# A nanobody against the bacterial UPF0235 protein Bind_3579

Target, Bind_3579: MLIDQAMADVEIAIRVTPKASANRIVVETAPDGSERLRIYVTTVPENGKANRDVLRLLAKHLDIPPSSLEIIRGSTGRDKIVRFSRD

Starting nanobody: EVQLVESGGGLVQAGGSLRLSCVASGITSKILWAAWYRQPPGNERDWVATIFKDNTKVADSVKGRFTVSRDNAKNTLYLQMNSLEPEDTATYYCWDRLRGIWGQGTLVTVSS

This is the structural model for those sequences.
């Protein structure tokens, strides 16, 4: 029980909407409690640039360092998996 | 060393209200992404509510009756439960979604 809590990296499902009128994040929660973050960015969808802006915005909303977040899946698509690493 | 501790559970008659609290200890950062779950006797843990920063969502079964909130100064999450029904009887758990930490739970019993 306690080992799982101390050792788990967290995966965050996100969907990115580029060219939004403003940067914002909305949580989408399914009836079973599973969730995805809808992340709106004003940035045009260019490789690397939009991804960096997405991670910076998410880190700001969660009050964590941007370096603790990494896109591990979907780097070129709008549906992505982000990993949060503690310490 | 890092703990979430729920409190505020107890016995209440149908139609009553309770406010549950979840206090974080051993954590210096704010809890900004969290949820409440409940486990009825003999059943699986069911999602009740989520809070992400200033955004909240509640399960359809408790919509209009339960409200989730956060006090950042106290690093405390709340679940306000109104118009309680016997079907709300469960152990209620808070969960820090970002850190993967569960509390130990607080029992709510709603009598008819």
């Amino acid at each position: 029980m306690l080992i799982d809590q101390a050792m788990a990296d967290v995966e965050i499902a996100i969907r990115v909407t580029p060219k939004a009128s403003a940067n914002r994040i909305v949580v989408e929660t399914a009836p079973d409690g599973s969730e995805r973050l809808r992340i709106y960015v004003t940035t045009v969808p260019e490789n690397g640039k939009a991804n960096r802006d997405v991670l910076r915005l998410l880190a700001k909303h969660l009050d964590i360092p941007p370096s603790s977040l990494e896109i591990i899946r979907g780097s070129t698509g709008r549906d992505k998996i982000v990993r949060f690493s503690r310490d | 060393e890092v703990q979430l501790v729920e409190s505020g559970g107890g016995l209440v008659q149908a139609g009553g209200s309770l406010r549950l609290s979840c206090v974080a200890s051993g954590i210096t950062s704010k809890i900004l992404w969290a949820a409440w779950y409940r486990q009825p006797p003999g059943n699986e843990r069911d999602w009740v509510a989520t809070i992400f920063k200033d955004n909240t969502k509640v399960a359809d079964s408790v919509k209009g009756r339960f409200t989730v909130s956060r006090d950042n100064a106290k690093n405390t999450l709340y679940l306000q439960m109104n118009s309680l029904e016997p079907e709300d009887t469960a152990t209620y758990y808070c969960w820090d979604r970002l850190r993967g930490i569960w509390g130990q739970g607080t029992l709510v019993t709603v009598s008819s």

The site spans target strands carrying Ile12, Ile25, Val27, Glu35, Leu37 and Phe84, a helix bearing His61 and Leu62, and nearby loops. Numbering is sequential along each chain.

All structures and outcomes here are model predictions, untested by experiment. Every mutation is in the nanobody, and each mutant is compared with the parent sequence, the best design so far.

## CDR2 and neighbouring loops

Q: What does N55S/V58Y do?

A: It is predicted to improve binding and becomes the parent. Asn55 grazed target Ile25, Ser55 grazes target Val27, and position 58 has no stable contact either way. Binder Lys57 now packs against Val27, but these small changes hardly explain the gain.

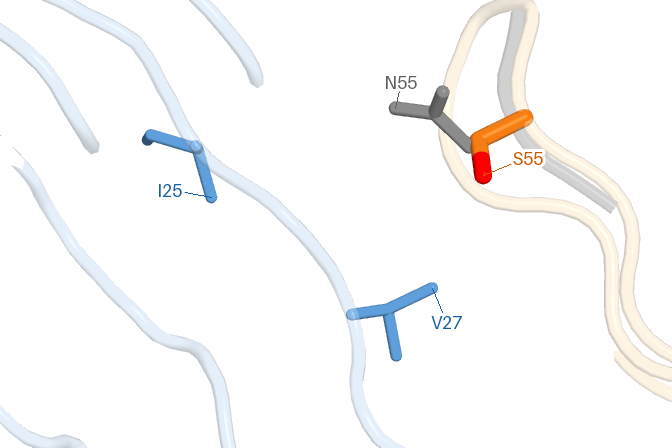
N55S near target Ile25 and Val27, with the old side chain gray, the new one orange and target residues blue. The close-ups each come from a single predicted structure, whose polar contacts are dashed; only those that persist from model to model count as bonds in the text.

Q: How does W33I/F52L fare?

A: It scores far below the parent, with no reliable pose. Both aromatic rings lay against target Leu37 and Leu62, and Trp33 also reached target Ile12 and Glu35. Shrinking both probably leaves this greasy surface underfilled.

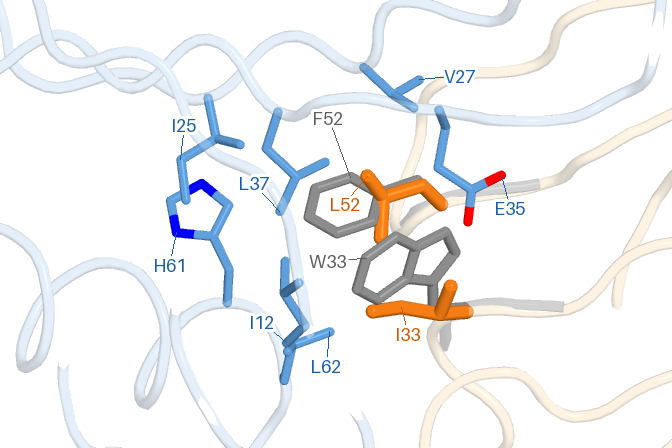
W33I/F52L laid onto the parent's pose, near target Ile12, Val27, Leu37 and Leu62.

Q: What follows from K57A/R99K?

A: Predicted affinity is higher, and both mutations stay. Ala57 packs against target Val27 and Glu28, where lysine met Val27 and Thr29. Position 99 trades packing on target Arg86 for a backbone hydrogen bond. The pose shifts, bringing binder Trp47 onto target Ser34 and Glu35, and binder Thr50 onto Val27. A smaller residue 57 may permit this fit.

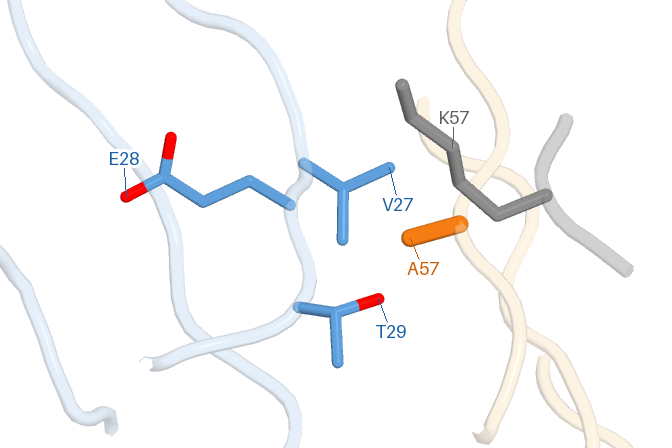
K57A beside target Val27, Glu28 and Thr29.

Q: What about T50K/L98F?

A: The pair is expected to reduce affinity sharply. Lys50 forms a salt bridge with target Glu35 but gives up threonine's packing on target Val27. Phe98 adds target Ile64 to Leu62 and Phe84, yet loses the backbone bond to target Arg86. The bulkier residues seem to displace the binder, whose Trp47 and Ala57 lose contacts.

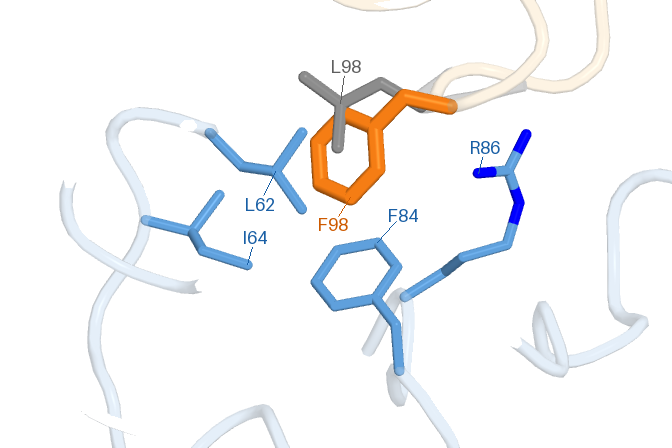
L98F among target Leu62, Ile64, Phe84 and Arg86.

Q: How does T56E/Y58H compare?

A: It is predicted to be strongly deleterious. Position 56 still only brushes target Val27, while His58 loses the backbone bond that Tyr58 now makes to target Thr29. Binder Trp47 and Thr50 lose packing too, suggesting that this edge loosens.

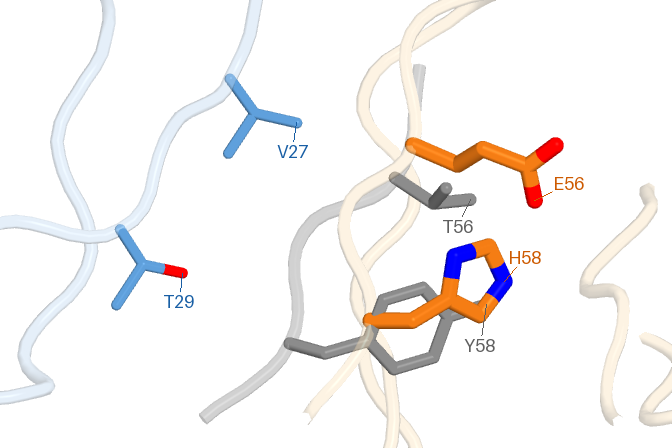
T56E/Y58H near target Val27 and Thr29.

## CDR3 and the surrounding contacts

Q: What is the effect of Y58V/R97K?

A: It is predicted to be neutral, so the parent stays. Val58 keeps the backbone bond to target Thr29, which evidently needs no aromatic ring. Lys97 retains the salt bridge to target Glu35, drops arginine's bond to target Glu11, and replaces binder Lys99 as a backbone partner of target Arg86.

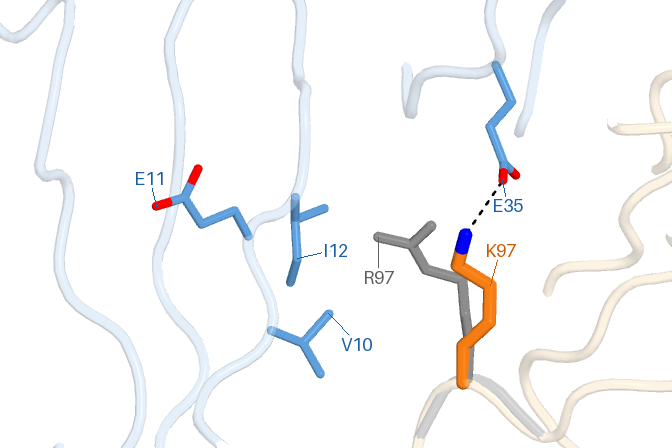
R97K near target Val10, Glu11, Ile12 and Glu35.

Q: Where does S55G/L98I land?

A: Far below the parent. Gly55 loses serine's packing on target Val26 and its hydrogen bond to the Val27 backbone, plausibly for want of a hydroxyl. Ile98 still meets target Leu62 and Phe84 but loses the bond to Arg86, and the pose shifts.

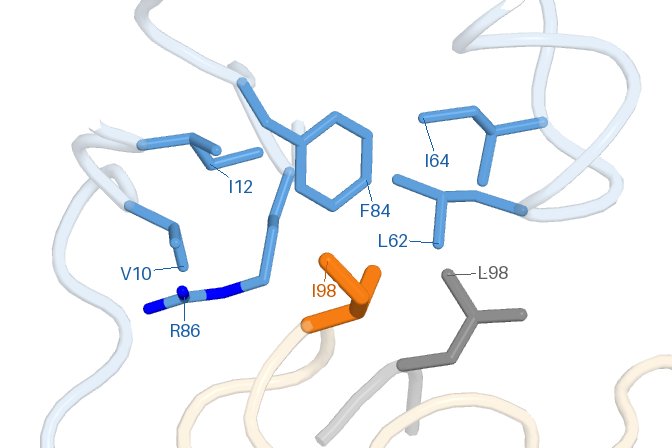
L98I near target Leu62, Ile64, Phe84 and Arg86.

Q: What does K30R/R97Y do?

A: It is expected to enhance affinity and is carried forward. Position 30 has no lasting contact either way. Tyr97 hydrogen-bonds to target Glu35, replacing arginine's salt bridge and its bond to the target Glu11 backbone. A neutral donor apparently suffices, though the contacts leave the gain unexplained.

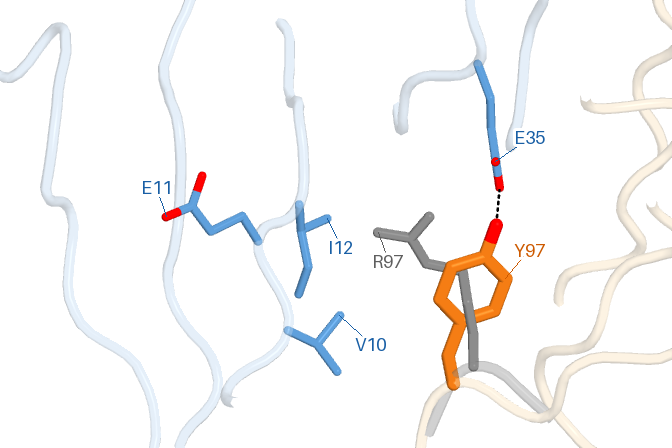
R97Y near target Val10, Glu11, Ile12 and Glu35.

## CDR1 and the hydrophobic surface

Q: How does W33L/F52L fare?

A: Predicted affinity is lower. Leu33 keeps target Leu62 but loses Ile12 and Leu37, while Leu52 holds only target Ile25, losing Val27, Leu37 and Leu62. Two leucines seem too small to cover what the rings did.

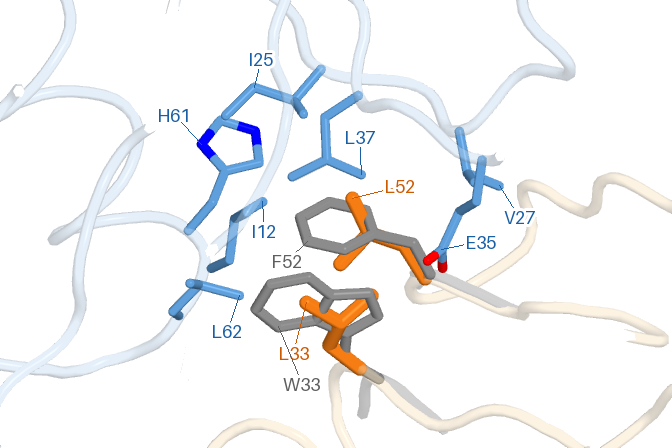
W33L/F52L facing target Ile12, Ile25, Val27, Leu37 and Leu62.

Q: What happens with L32E/L98R?

A: It is predicted to impair binding severely. Both leucines packed against target Leu62, and Leu98 also against Phe84. Neither replacement finds a stable partner, and the pose moves. Charged groups are costly to bury, which likely makes them poor partners for this patch.

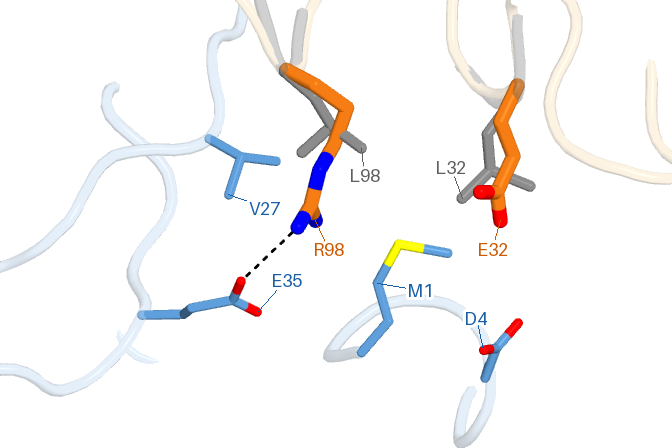
L32E/L98R with target Met1, Asp4, Val27 and Glu35, the old binder laid onto the new pose.

Q: And T56K/A57W?

A: This mutant scores far below the parent and has no dependable pose. Thr56 only skimmed target Val27, whereas Ala57 sat against Val27 and Glu28. Tryptophan may not fit there, though the lysine could also contribute.

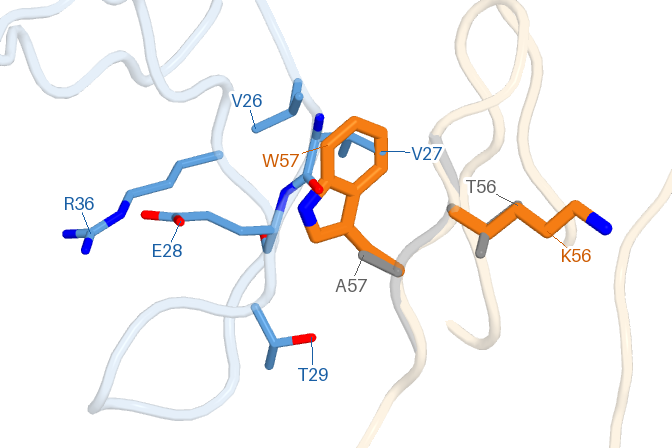
T56K/A57W laid onto the parent's pose, along target Val26 to Thr29.

Q: What comes of L32F/G100A?

A: Predicted affinity is much lower. Phe32 loses leucine's contact with target Leu62. Ala100, like glycine, grazes target Arg86, and now Ala8 and Val10 too. The lost packing is a plausible cause, a flat ring being no sure substitute for leucine.

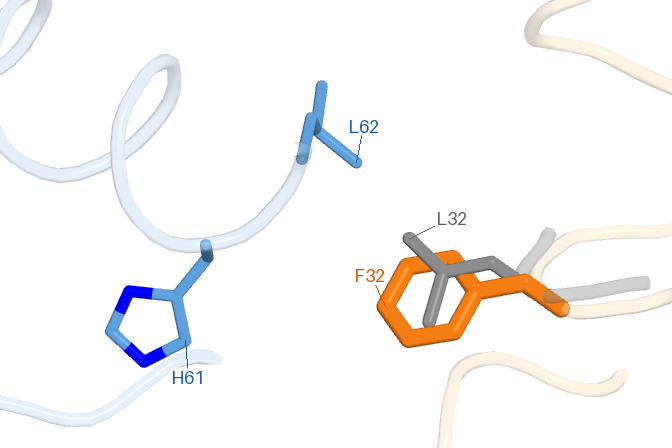
L32F beside target His61 and Leu62.

## The helix, strand edge and Arg86 loop

Q: How does A34M/F52L/G100T compare?

A: It is predicted to be beneficial and becomes the parent. Leu52 keeps target Val27 and Leu37, exchanging Ile25 and Leu62 for His61. Thr100 hydrogen-bonds to target Arg86, which glycine only brushed, while position 34 stays out of steady contact. Binder Lys53 gains a bond to the His61 backbone, and binder Leu98 reaches target Ile64. Since F52L is tolerated here, replacing Trp33 probably drove the earlier losses.

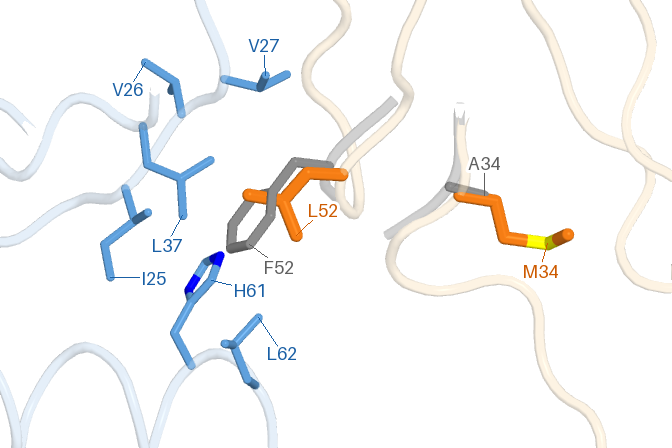
A34M/F52L with target Ile25, Val27, Leu37, His61 and Leu62.

Q: What does K53L/S55V do?

A: It is expected to reduce affinity greatly, and no convincing pose emerges. Lys53 and Ser55 hydrogen-bonded to the target backbone at His61 and Val27, respectively. Nonpolar side chains cannot form such bonds, so two anchors are probably lost.

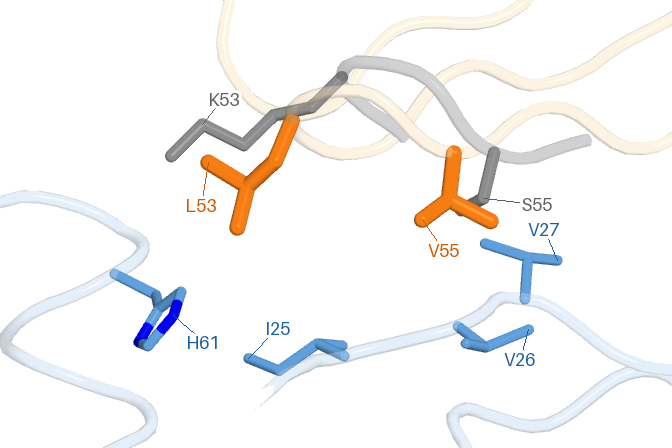
K53L/S55V near target Ile25, Val26, Val27 and His61.

Q: What about K53T/Y97M?

A: It scores well below the parent. Thr53 still hydrogen-bonds to target His61 but lacks lysine's packing and backbone bond. Met97, with no hydroxyl, loses target Glu35 and merely grazes Val10. Binder Leu98 also leaves target Ile64. Either mutation could be responsible.

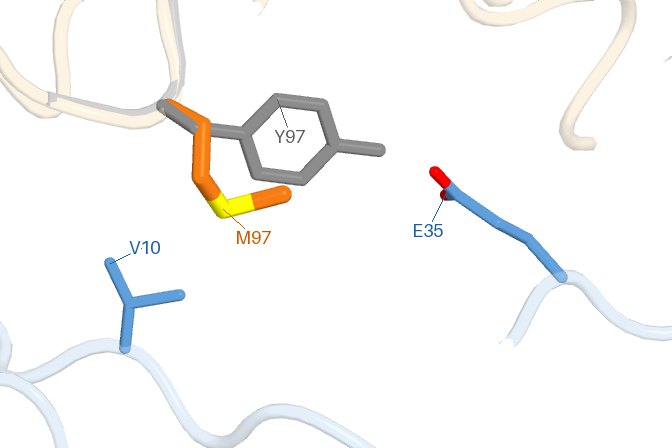
Y97M near target Val10 and Glu35.

Q: How does S55R/Y97F/I101V fare?

A: It is predicted to be highly deleterious, with no trustworthy pose. Arg55 may crowd serine's place against target Val26 and Val27, and Phe97 lacks the hydroxyl suited to target Glu35. Ile101 had no stable contact to lose.

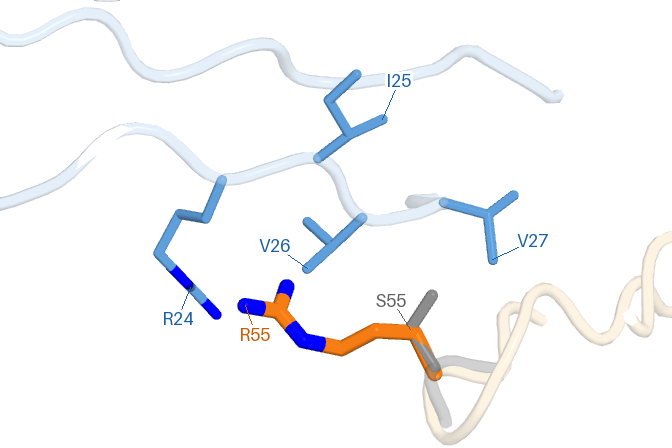
S55R laid onto the parent's pose, along target Arg24 to Val27.

Q: What follows from L32F/T50E?

A: Predicted affinity falls steeply, and the binder docks differently. Phe32 leaves target Leu62 for Ile12, Val27, Glu35 and Leu37. Glu50 pairs with target Arg86, abandoning threonine's contacts with Val27 and Glu35. Repulsion from Glu35 may encourage the move.

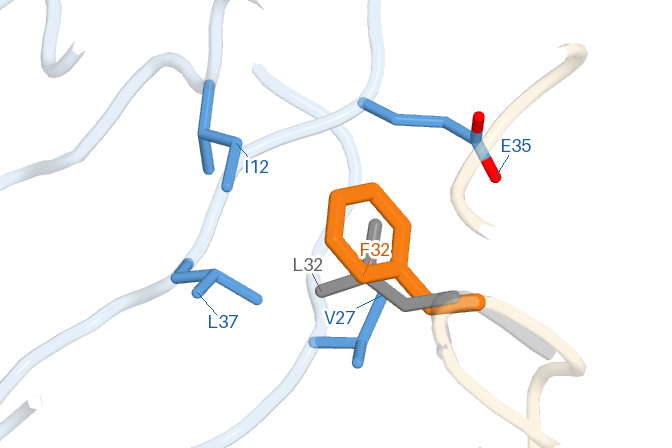
L32F with target Ile12, Val27, Glu35 and Leu37, the old binder laid onto the new pose.

Q: What is the effect of L98P/I101L?

A: It is predicted to impair binding. Pro98 makes a backbone bond to target Arg86 but loses leucine's packing on Leu62, Ile64 and Phe84, probably for lack of reach. Position 101 still has no steady contact. Binder Leu32 also loses target Leu62, and binder Lys53 its bond to His61.

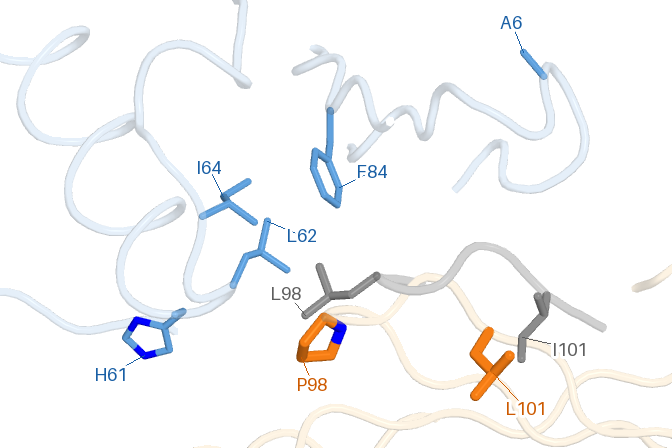
L98P/I101L with target Ala6, His61, Leu62, Ile64 and Phe84.

## The complete interface

The best design carries K30R/A34M/F52L/N55S/K57A/V58Y/R97Y/R99K/G100T. It scores far above the starting nanobody, with a confidently predicted interface.

Final sequence: EVQLVESGGGLVQAGGSLRLSCVASGITSRILWMAWYRQPPGNERDWVATILKDSTAYADSVKGRFTVSRDNAKNTLYLQMNSLEPEDTATYYCWDYLKTIWGQGTLVTVSS

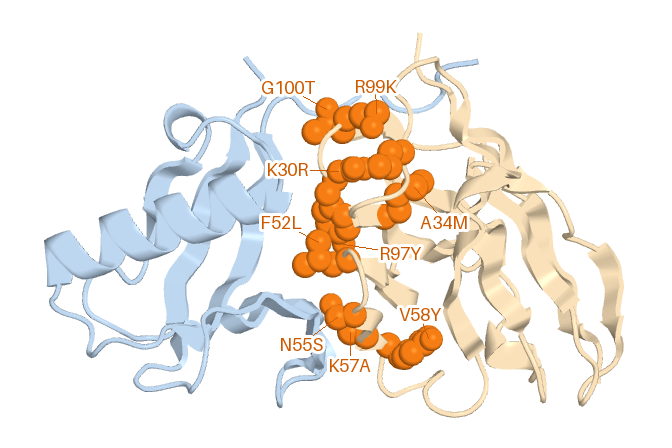
The final complex, with the target pale blue, the binder pale orange and side chains that differ from the start as orange spheres.

Because mutations came in groups, individual preferences are inferences. The predictions favor a hydrophobic core in which binder Leu32, Trp33 and Leu98 surround target Leu62, with leucine or phenylalanine at 52 covering target Val27 and Leu37.

Along the target's Val26 to Thr29 strand, they favor small residues, namely Thr50, Ser55 and Ala57, with framework Trp47 packing alongside. Around the rim they favor hydrogen bonds: binder Thr50 and Tyr97 to target Glu35, Lys53 to the target His61 backbone, and Thr100 to target Arg86. Binder positions 58 and 99 contribute through their backbones.

They disfavor shrinking Trp33, replacing Leu32 or Leu98, adding charge at 50, adding bulk at 55 or 57, and removing the donors at 53, 55 and 97. A new salt bridge is not expected to compensate for disturbed packing.